# An antibody Fv against the fibronectin type-III domain of Target of Nesh-SH3

A loop phenylalanine, lying between the binder's heavy and light chains, distinguished this site on the fibronectin type-III domain of human Target of Nesh-SH3. None of these binders was made or assayed; their structures and binding effects are predictions.

Target: KPLQLVVGTLTPSSVFLSWGFLINPHHDWTLPSHCPNDRFYTIRYREKDKEKKWIFQICPATETIVENLKPNTVYEFGVKDNVEGGIWSKIFNHKTVVG

Starting Fv: VH: EVQLVESGGGLVQPGGSLRLSCAASGFTFSNFYMHWVRQAPGKGLEWVASIYNFLGITSYADSVKGRFTISADTSKNTAYLQMNSLRAEDTAVYYCARLNQLPKFYWGQGTLVTVSS VL: DIQMTQSPSSLSASVGDRVTITCRASQSISDYLAWYQQKPGKAPKLLIYSPNDDQSGVPSRFSGSRSGTDFTLTISSLQPEDFATYYCQQLNSRRGTFGQGTKVEIK

Predicted structure:
Amino acid sequence: KPLQLVVGTLTPSSVFLSWGFLINPHHDWTLPSHCPNDRFYTIRYREKDKEKKWIFQICPATETIVENLKPNTVYEFGVKDNVEGGIWSKIFNHKTVVG
Amino acid sequence: EVQLVESGGGLVQPGGSLRLSCAASGFTFSNFYMHWVRQAPGKGLEWVASIYNFLGITSYADSVKGRFTISADTSKNTAYLQMNSLRAEDTAVYYCARLNQLPKFYWGQGTLVTVSS
Amino acid sequence: DIQMTQSPSSLSASVGDRVTITCRASQSISDYLAWYQQKPGKAPKLLIYSPNDDQSGVPSRFSGSRSGTDFTLTISSLQPEDFATYYCQQLNSRRGTFGQGTKVEIK
């Protein structure tokens, strides 16, 4: 089951990411019910429309910050649960703010 | 350019204490996922501790749990390893490393800790 | 803890030989394993990170493979600069443990 990803702006060169399962939109985001304490995730991102290689970030939690981004630039983001058979989330496009 | 520089190593007697620092430069992190890895003379690499500073999550190898404390000071871009109740088997080069982002993992050059009478 | 059993502990080989080093994880780590090369007096250098092996600047003679919990680093044609110690590390838990290392000596 793919994770749901939320991306928000922090600075012109950084974004905040949060992810989890939205089984019921009226419930709080919680750690995945099966392995919350020792669960790793991988974030991938790249500048959109440049055919650039993905940058990957290993995350021991369900939130992270991605830094060193260009301002005013659209990036693609995805996340995967690092369990065997984990699948990538849908790509989320997000434009960094102007500097 | 990202750089990691360890400091604080030296000679200490068994039972003593020492604090290592890992200063990051070439960028400002609001979020650290940093590791300490050690290597005893002529031996292999051993993971020691990690901190995910954004959420305050720390982890320790069983060999050091209860004696070592990893911490970070975001305002100084620095991670620390407080080592208490040191033993001869803690003698090693201690590396700090950022091992969470491809295409680059970053390692410091290491700082030597010698625990002997 | 996830134990990483690396073999062999050392080997000797000639320039041009194919060299194989293995690591076995004590439980599933999915694809999240790194291979490092370390030369005396230096910090380890990342060679391969299995899920996303896009590491530029690493010669193509280095390759990694996986079968279940068994991971293999292959050097297809050993070169003089490949004299080093090699380590695996699992990166799929907070306690990212290392194999004990393999020293590769050139005959």

The prefixes H: and L: denote the binder's heavy and light chains, each numbered sequentially, and unprefixed residues belong to the target. Every mutant was built from, and compared with, the template, the best design up to that point.

## CDR-H2 and the hydrophobic strand residues

With H:F54P, the modelled interface deteriorated. The CDR-H2 phenylalanine had rested against F16, E63 and I65, whereas proline made no lasting contact, and the H:S30 backbone lost its hydrogen bond to E67. This patch probably needed a large nonpolar side chain, although proline may also have distorted the loop.

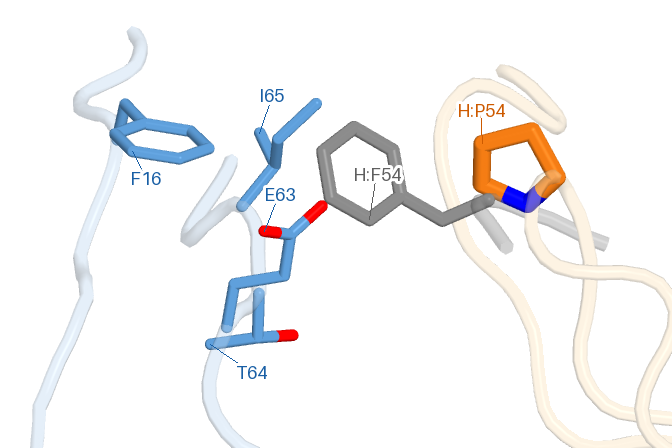
H:F54P near F16, E63 and I65, with the old side chain gray, the new one orange and target residues blue. Here and below, any dashes link polar atoms that lie close in one sampled model; the text goes by what most predictions agree on, which may be fewer bonds.

## The light-chain loops and the heavy-chain flank

L:S30D/L:Y32D, both in CDR-L1, made the modelled interface deteriorate. L:D30 formed a salt bridge with K80 but lay close to the like-charged E84. L:D32 kept the tyrosine's hydrogen bond to N82 and lost the one to K80. Repulsion and the missing ring may have outweighed the new ion pair.

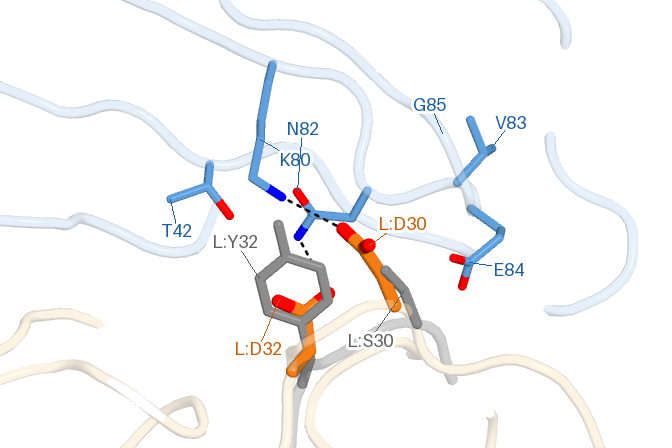
L:S30D/L:Y32D beside K80, N82, V83 and E84.

H:T28N/H:L102I/L:Y32Q left the modelled interface about level. In CDR-H1, H:N28 gained a hydrogen bond to E67, and in CDR-H3, H:I102 added contact with I58. L:Q32 lacked the tyrosine's hydrogen bonds to K80 and N82, so gains and losses may have cancelled.

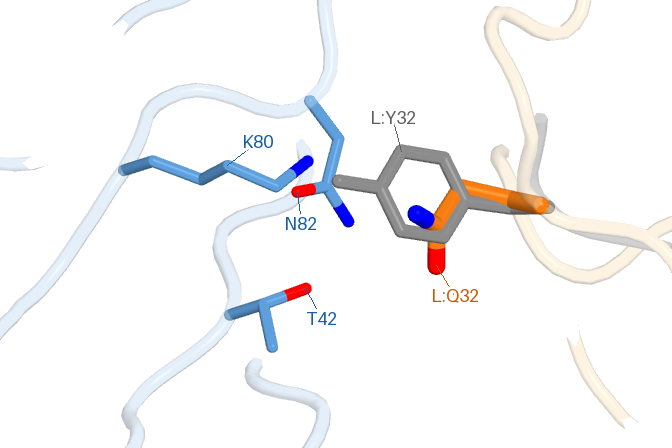
L:Y32Q with T42, K80 and N82.

L:S30V likewise produced no clear change. Valine lay against V83 and E84, which serine had only grazed, but the extra contact apparently mattered little.

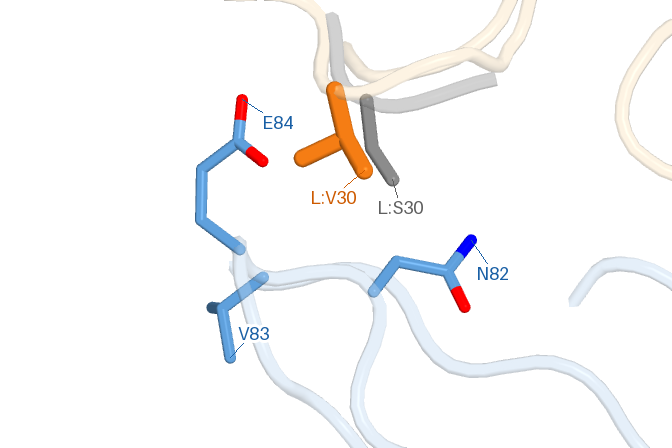
L:S30V next to N82, V83 and E84.

The modelled interface deteriorated with H:F29S/H:L55G/L:D31E. H:S29 in CDR-H1 hydrogen-bonded to E67 and L:E31 paired with K80, while H:G55 gave up leucine's faint CDR-H2 contacts with A61 and E63. Elsewhere, CDR-H3 lost its contact with I55 and its backbone hydrogen bond to F56, possibly the greater cost.

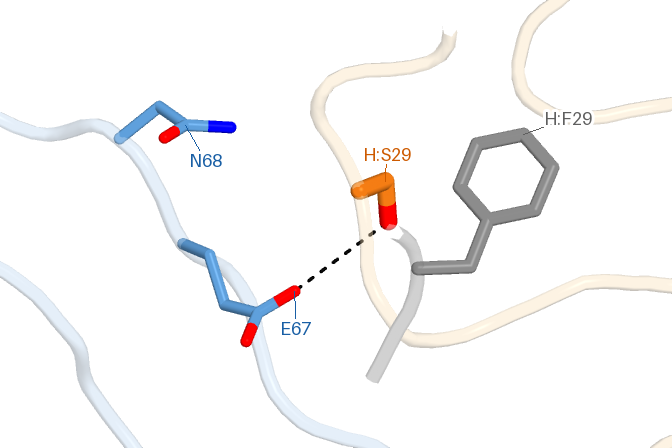
H:F29S near E67 and N68, with the old binder laid onto the new pose.

L:S30G/L:R94Y also brought a deterioration in the model. L:G30 only brushed E84. In CDR-L3, tyrosine preserved the arginine's contact with the loop phenylalanine F40 and its hydrogen bond to the P60 backbone, but not the bond to the N37 backbone. Nearby, L:N92 lost its hydrogen bonds to N82.

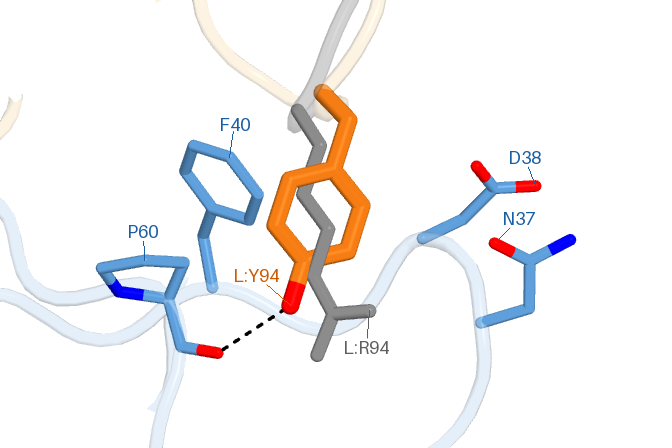
L:R94Y among N37, D38, F40 and P60.

## The second loops and CDR-H1

For H:Y52K/L:N52L, the modelled interface deteriorated sharply. No reliable pose emerged, so the new contacts were unknown. H:Y52 had covered P60 and A61 while hydrogen-bonding to T64 and the E63 backbone; L:N52, in CDR-L2, had merely skimmed F56. Losing the tyrosine was the likelier cause, though it was not tested alone.

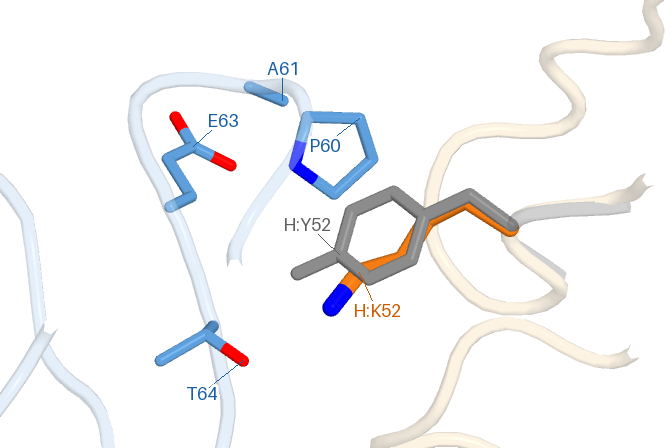
H:Y52K near P60, A61, E63 and T64, with the mutant laid onto the earlier design's pose.

H:N31H/H:F32Y/H:Y33M improved the modelled interface. H:H31 stayed against I65 and exchanged a hydrogen bond to T64 for one to E67. H:Y32 also bonded to E67, where phenylalanine had made no stable contact, and H:M33 took over the packing against F40 and P60. H:T28 gained bonds to E67 as well, suggesting that this carboxylate suited a cluster of CDR-H1 donors. No single edit could be credited, and all three entered the template.

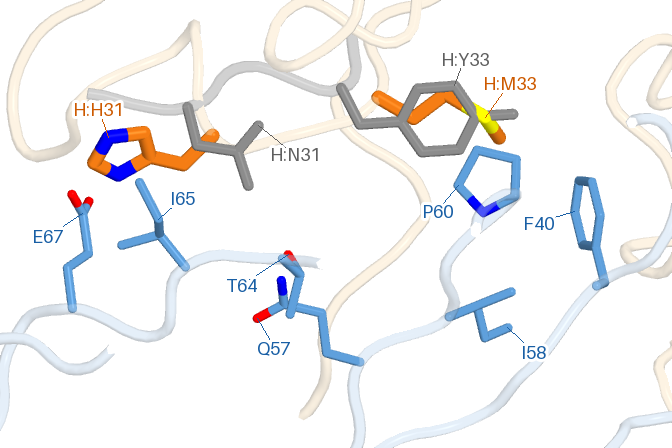
H:N31H/H:Y33M with F40, P60, T64, I65 and E67.

H:H31R/L:N92L caused a large deterioration, and the complex could not be modelled reliably. The edits removed the histidine that engaged I65 and E67 and the CDR-L3 asparagine that bonded to N82. Arginine may have been too long, and leucine has no side-chain hydrogen-bonding group, but their effects could not be separated.

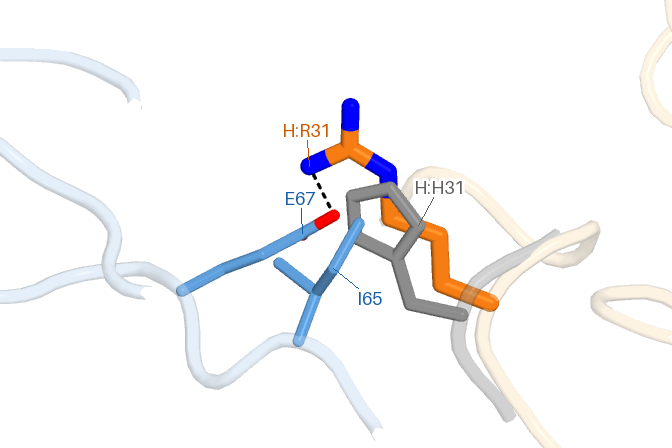
H:H31R beside I65 and E67.

## CDR-L1 and CDR-L3

With L:S28N/L:Y32N/L:R94H, the modelled interface deteriorated. L:N28 touched E84 without serine's hydrogen bond. L:N32 scarcely reached the target, whereas tyrosine had bonded to T42 and N82 and leaned on I58 and K80. L:H94 stayed on F40 but lost arginine's salt bridge with D38, and framework L:R66 lost its bridge with E84.

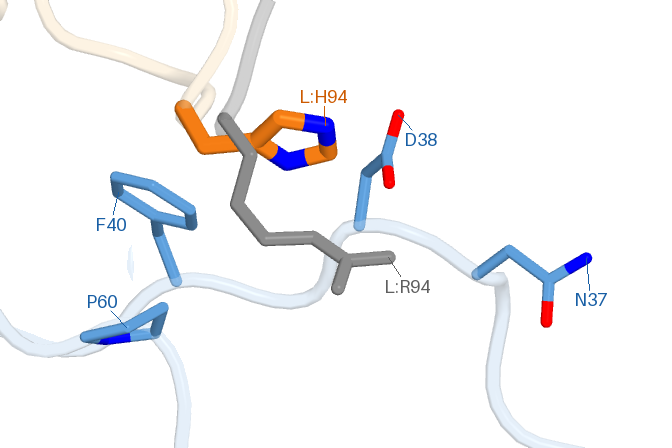
L:R94H near D38, F40 and P60.

L:L91V left the modelled interface essentially unchanged. This CDR-L3 valine contacted I58 more closely than leucine had, and framework L:Y49 regained contact with I58. The loss of the salt bridge between L:R94 and D38 may have offset these gains.

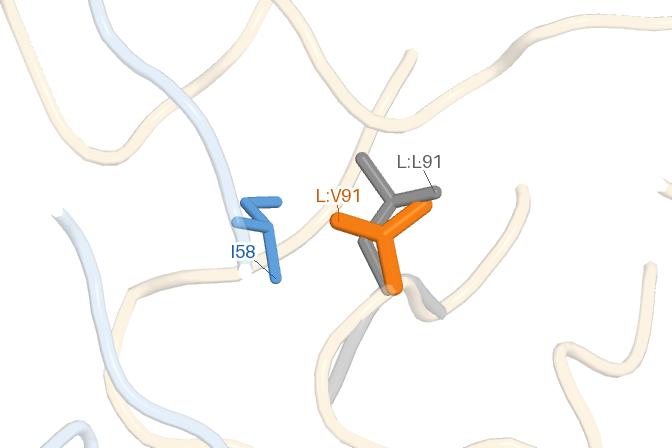
L:L91V next to I58.

## The central strands and their edges

H:Y32F/H:L55R/H:N100Y made the modelled interface deteriorate greatly. The pose shifted, and H:F32, lacking a hydroxyl, could not hydrogen-bond to E67. In CDR-H3, H:Y100 touched F40 but gave up asparagine's hydrogen bonds to the I58 backbone. H:R55 gained a salt bridge with E63 and a bond to T62, which did not rescue the mutant. The bulky tyrosine may have disrupted the backbone pairing.

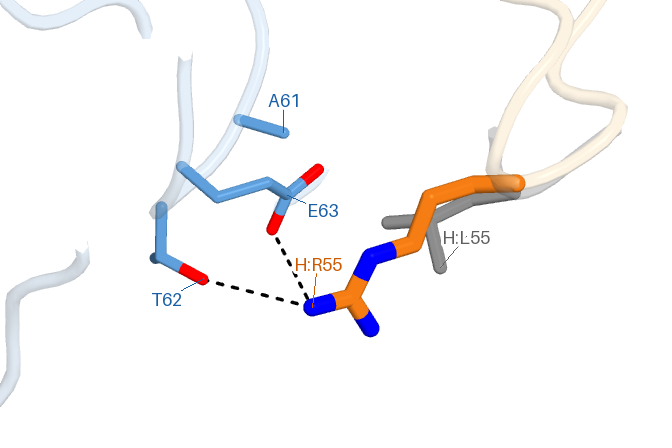
H:L55R near A61, T62 and E63, with the old binder laid onto the new pose.

The modelled interface deteriorated with H:Y32L/L:Y49E/L:L91A. H:L32 lay against Q57 instead of bonding to E67, and the H:T28 backbone also let go of E67. L:E49 made no persistent contact and L:A91 only marginal ones, like the residues they replaced, which pointed tentatively to the CDR-H1 edit.

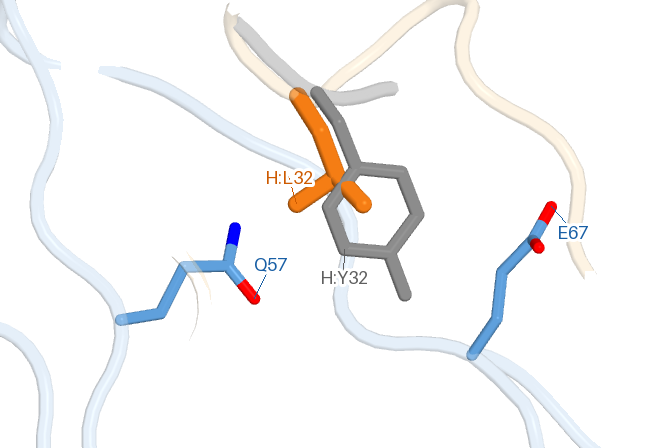
H:Y32L with Q57 and E67.

L:S93T, in CDR-L3, led to deterioration of the modelled interface. Serine and threonine both only grazed D38 and F40, so direct contacts did not explain it. Neighbouring L:N92 lost a hydrogen bond to N82, perhaps because the branched side chain disturbed the loop, and L:D54 lost contact with K53.

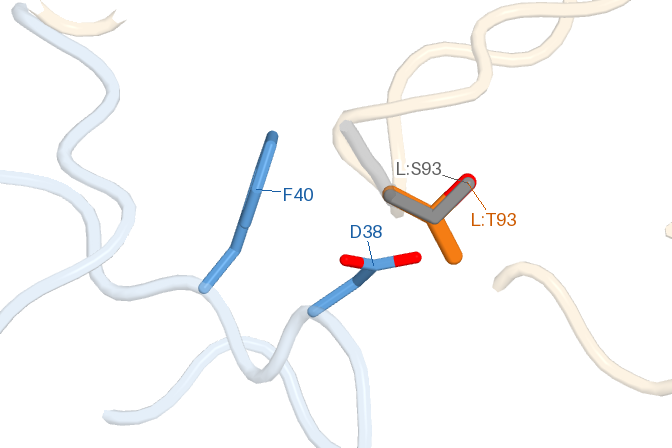
L:S93T beside D38 and F40.

Under H:Y32P/L:Y32W, the modelled interface deteriorated. H:P32 lost touch with the target, and H:T28 lost its hydrogen bonds to E67. L:W32 spread over T42, F56 and N82 without the tyrosine's bonds to T42 and N82. Both positions may have benefited from a hydroxyl.

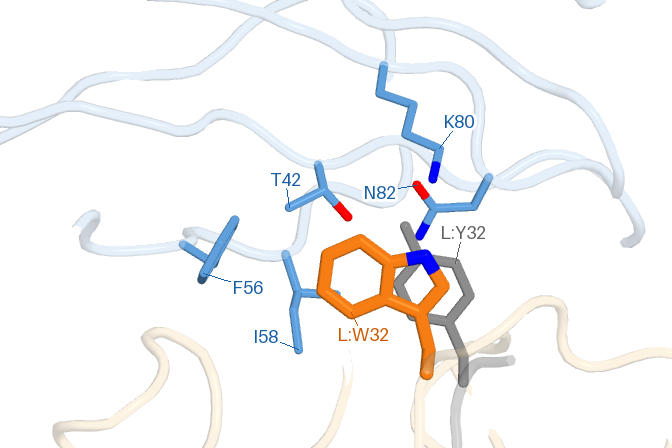
L:Y32W near T42, F56, I58, K80 and N82.

## The heavy-chain loops

The modelled interface improved with H:L55K/H:L102I, and both edits joined the template. H:K55 replaced leucine's simple contact with E63 by a salt bridge and also lay against A61. H:I102 kept the backbone hydrogen bond to F56 while extending its packing to I58. Charge pairing and added nonpolar contact were both plausible contributors, but neither edit was tested alone.

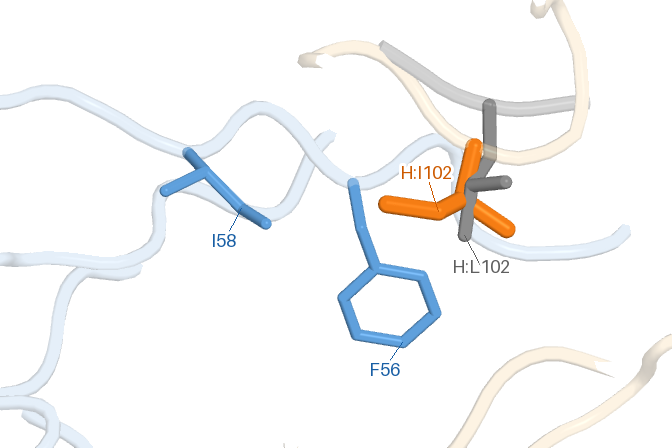
H:L102I against F56 and I58.

L:N92E made the modelled interface deteriorate. Asparagine had hydrogen-bonded to the side chain and backbone of N82, whereas glutamate only brushed D38, F40 and N82. A carboxylate cannot donate hydrogen bonds, and D38 may have repelled it.

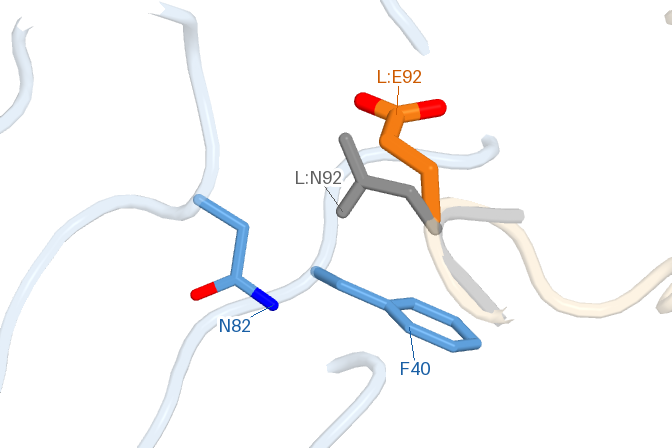
L:N92E near F40 and N82.

H:F29L improved the modelled interface and was carried forward. Neither side chain at this CDR-H1 position made steady contact with the target, so the contacts offered no explanation. An effect on the loop's internal packing was possible.

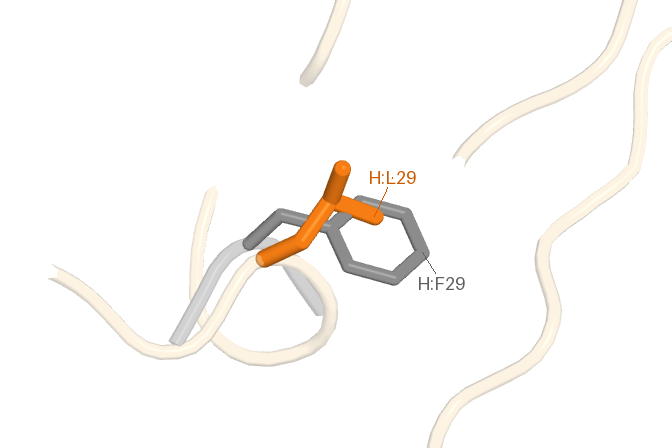
H:F29L, with no target residue close enough to be drawn.

## The complete interface

The best design carried H:F29L/H:N31H/H:F32Y/H:Y33M/H:L55K/H:L102I and the original light chain. Its interface was modelled with confidence and was greatly improved over the start.

Final Fv: VH: EVQLVESGGGLVQPGGSLRLSCAASGFTLSHYMMHWVRQAPGKGLEWVASIYNFKGITSYADSVKGRFTISADTSKNTAYLQMNSLRAEDTAVYYCARLNQIPKFYWGQGTLVTVSS VL: DIQMTQSPSSLSASVGDRVTITCRASQSISDYLAWYQQKPGKAPKLLIYSPNDDQSGVPSRFSGSRSGTDFTLTISSLQPEDFATYYCQQLNSRRGTFGQGTKVEIK

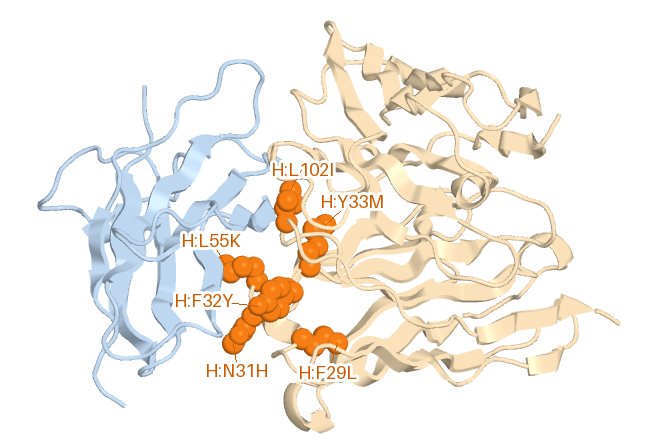
The final complex, with the target pale blue, the binder pale orange and side chains that differ from the start as orange spheres.

The predictions favored hydrogen-bond donors around E67, supplied by H:T28 and H:H31, with a tyrosine alongside at H:32, although its own hydrogen bond was absent from the final model. They favored aromatic residues in CDR-H2, H:F54 over F16 and I65 and H:Y52 over P60 and A61, with H:M33 covering F40 and P60. The best design also placed a positive charge, H:K55, opposite E63, and paired the backbones of H:N100 and H:I102 with I58 and F56. On the light chain, the models favored retaining L:Y32 and L:N92 to hydrogen-bond to N82, and serine at L:93.

The edits to avoid, according to the predictions, were proline at H:54, glutamate at L:92 and threonine at L:93. With less certainty, because they came in combinations, the same applied to acidic residues beside E84, a bulky ring at H:100 and replacement of H:Y52, H:Y32 or L:R94. A new salt bridge did not ensure improvement when existing hydrogen bonds were lost.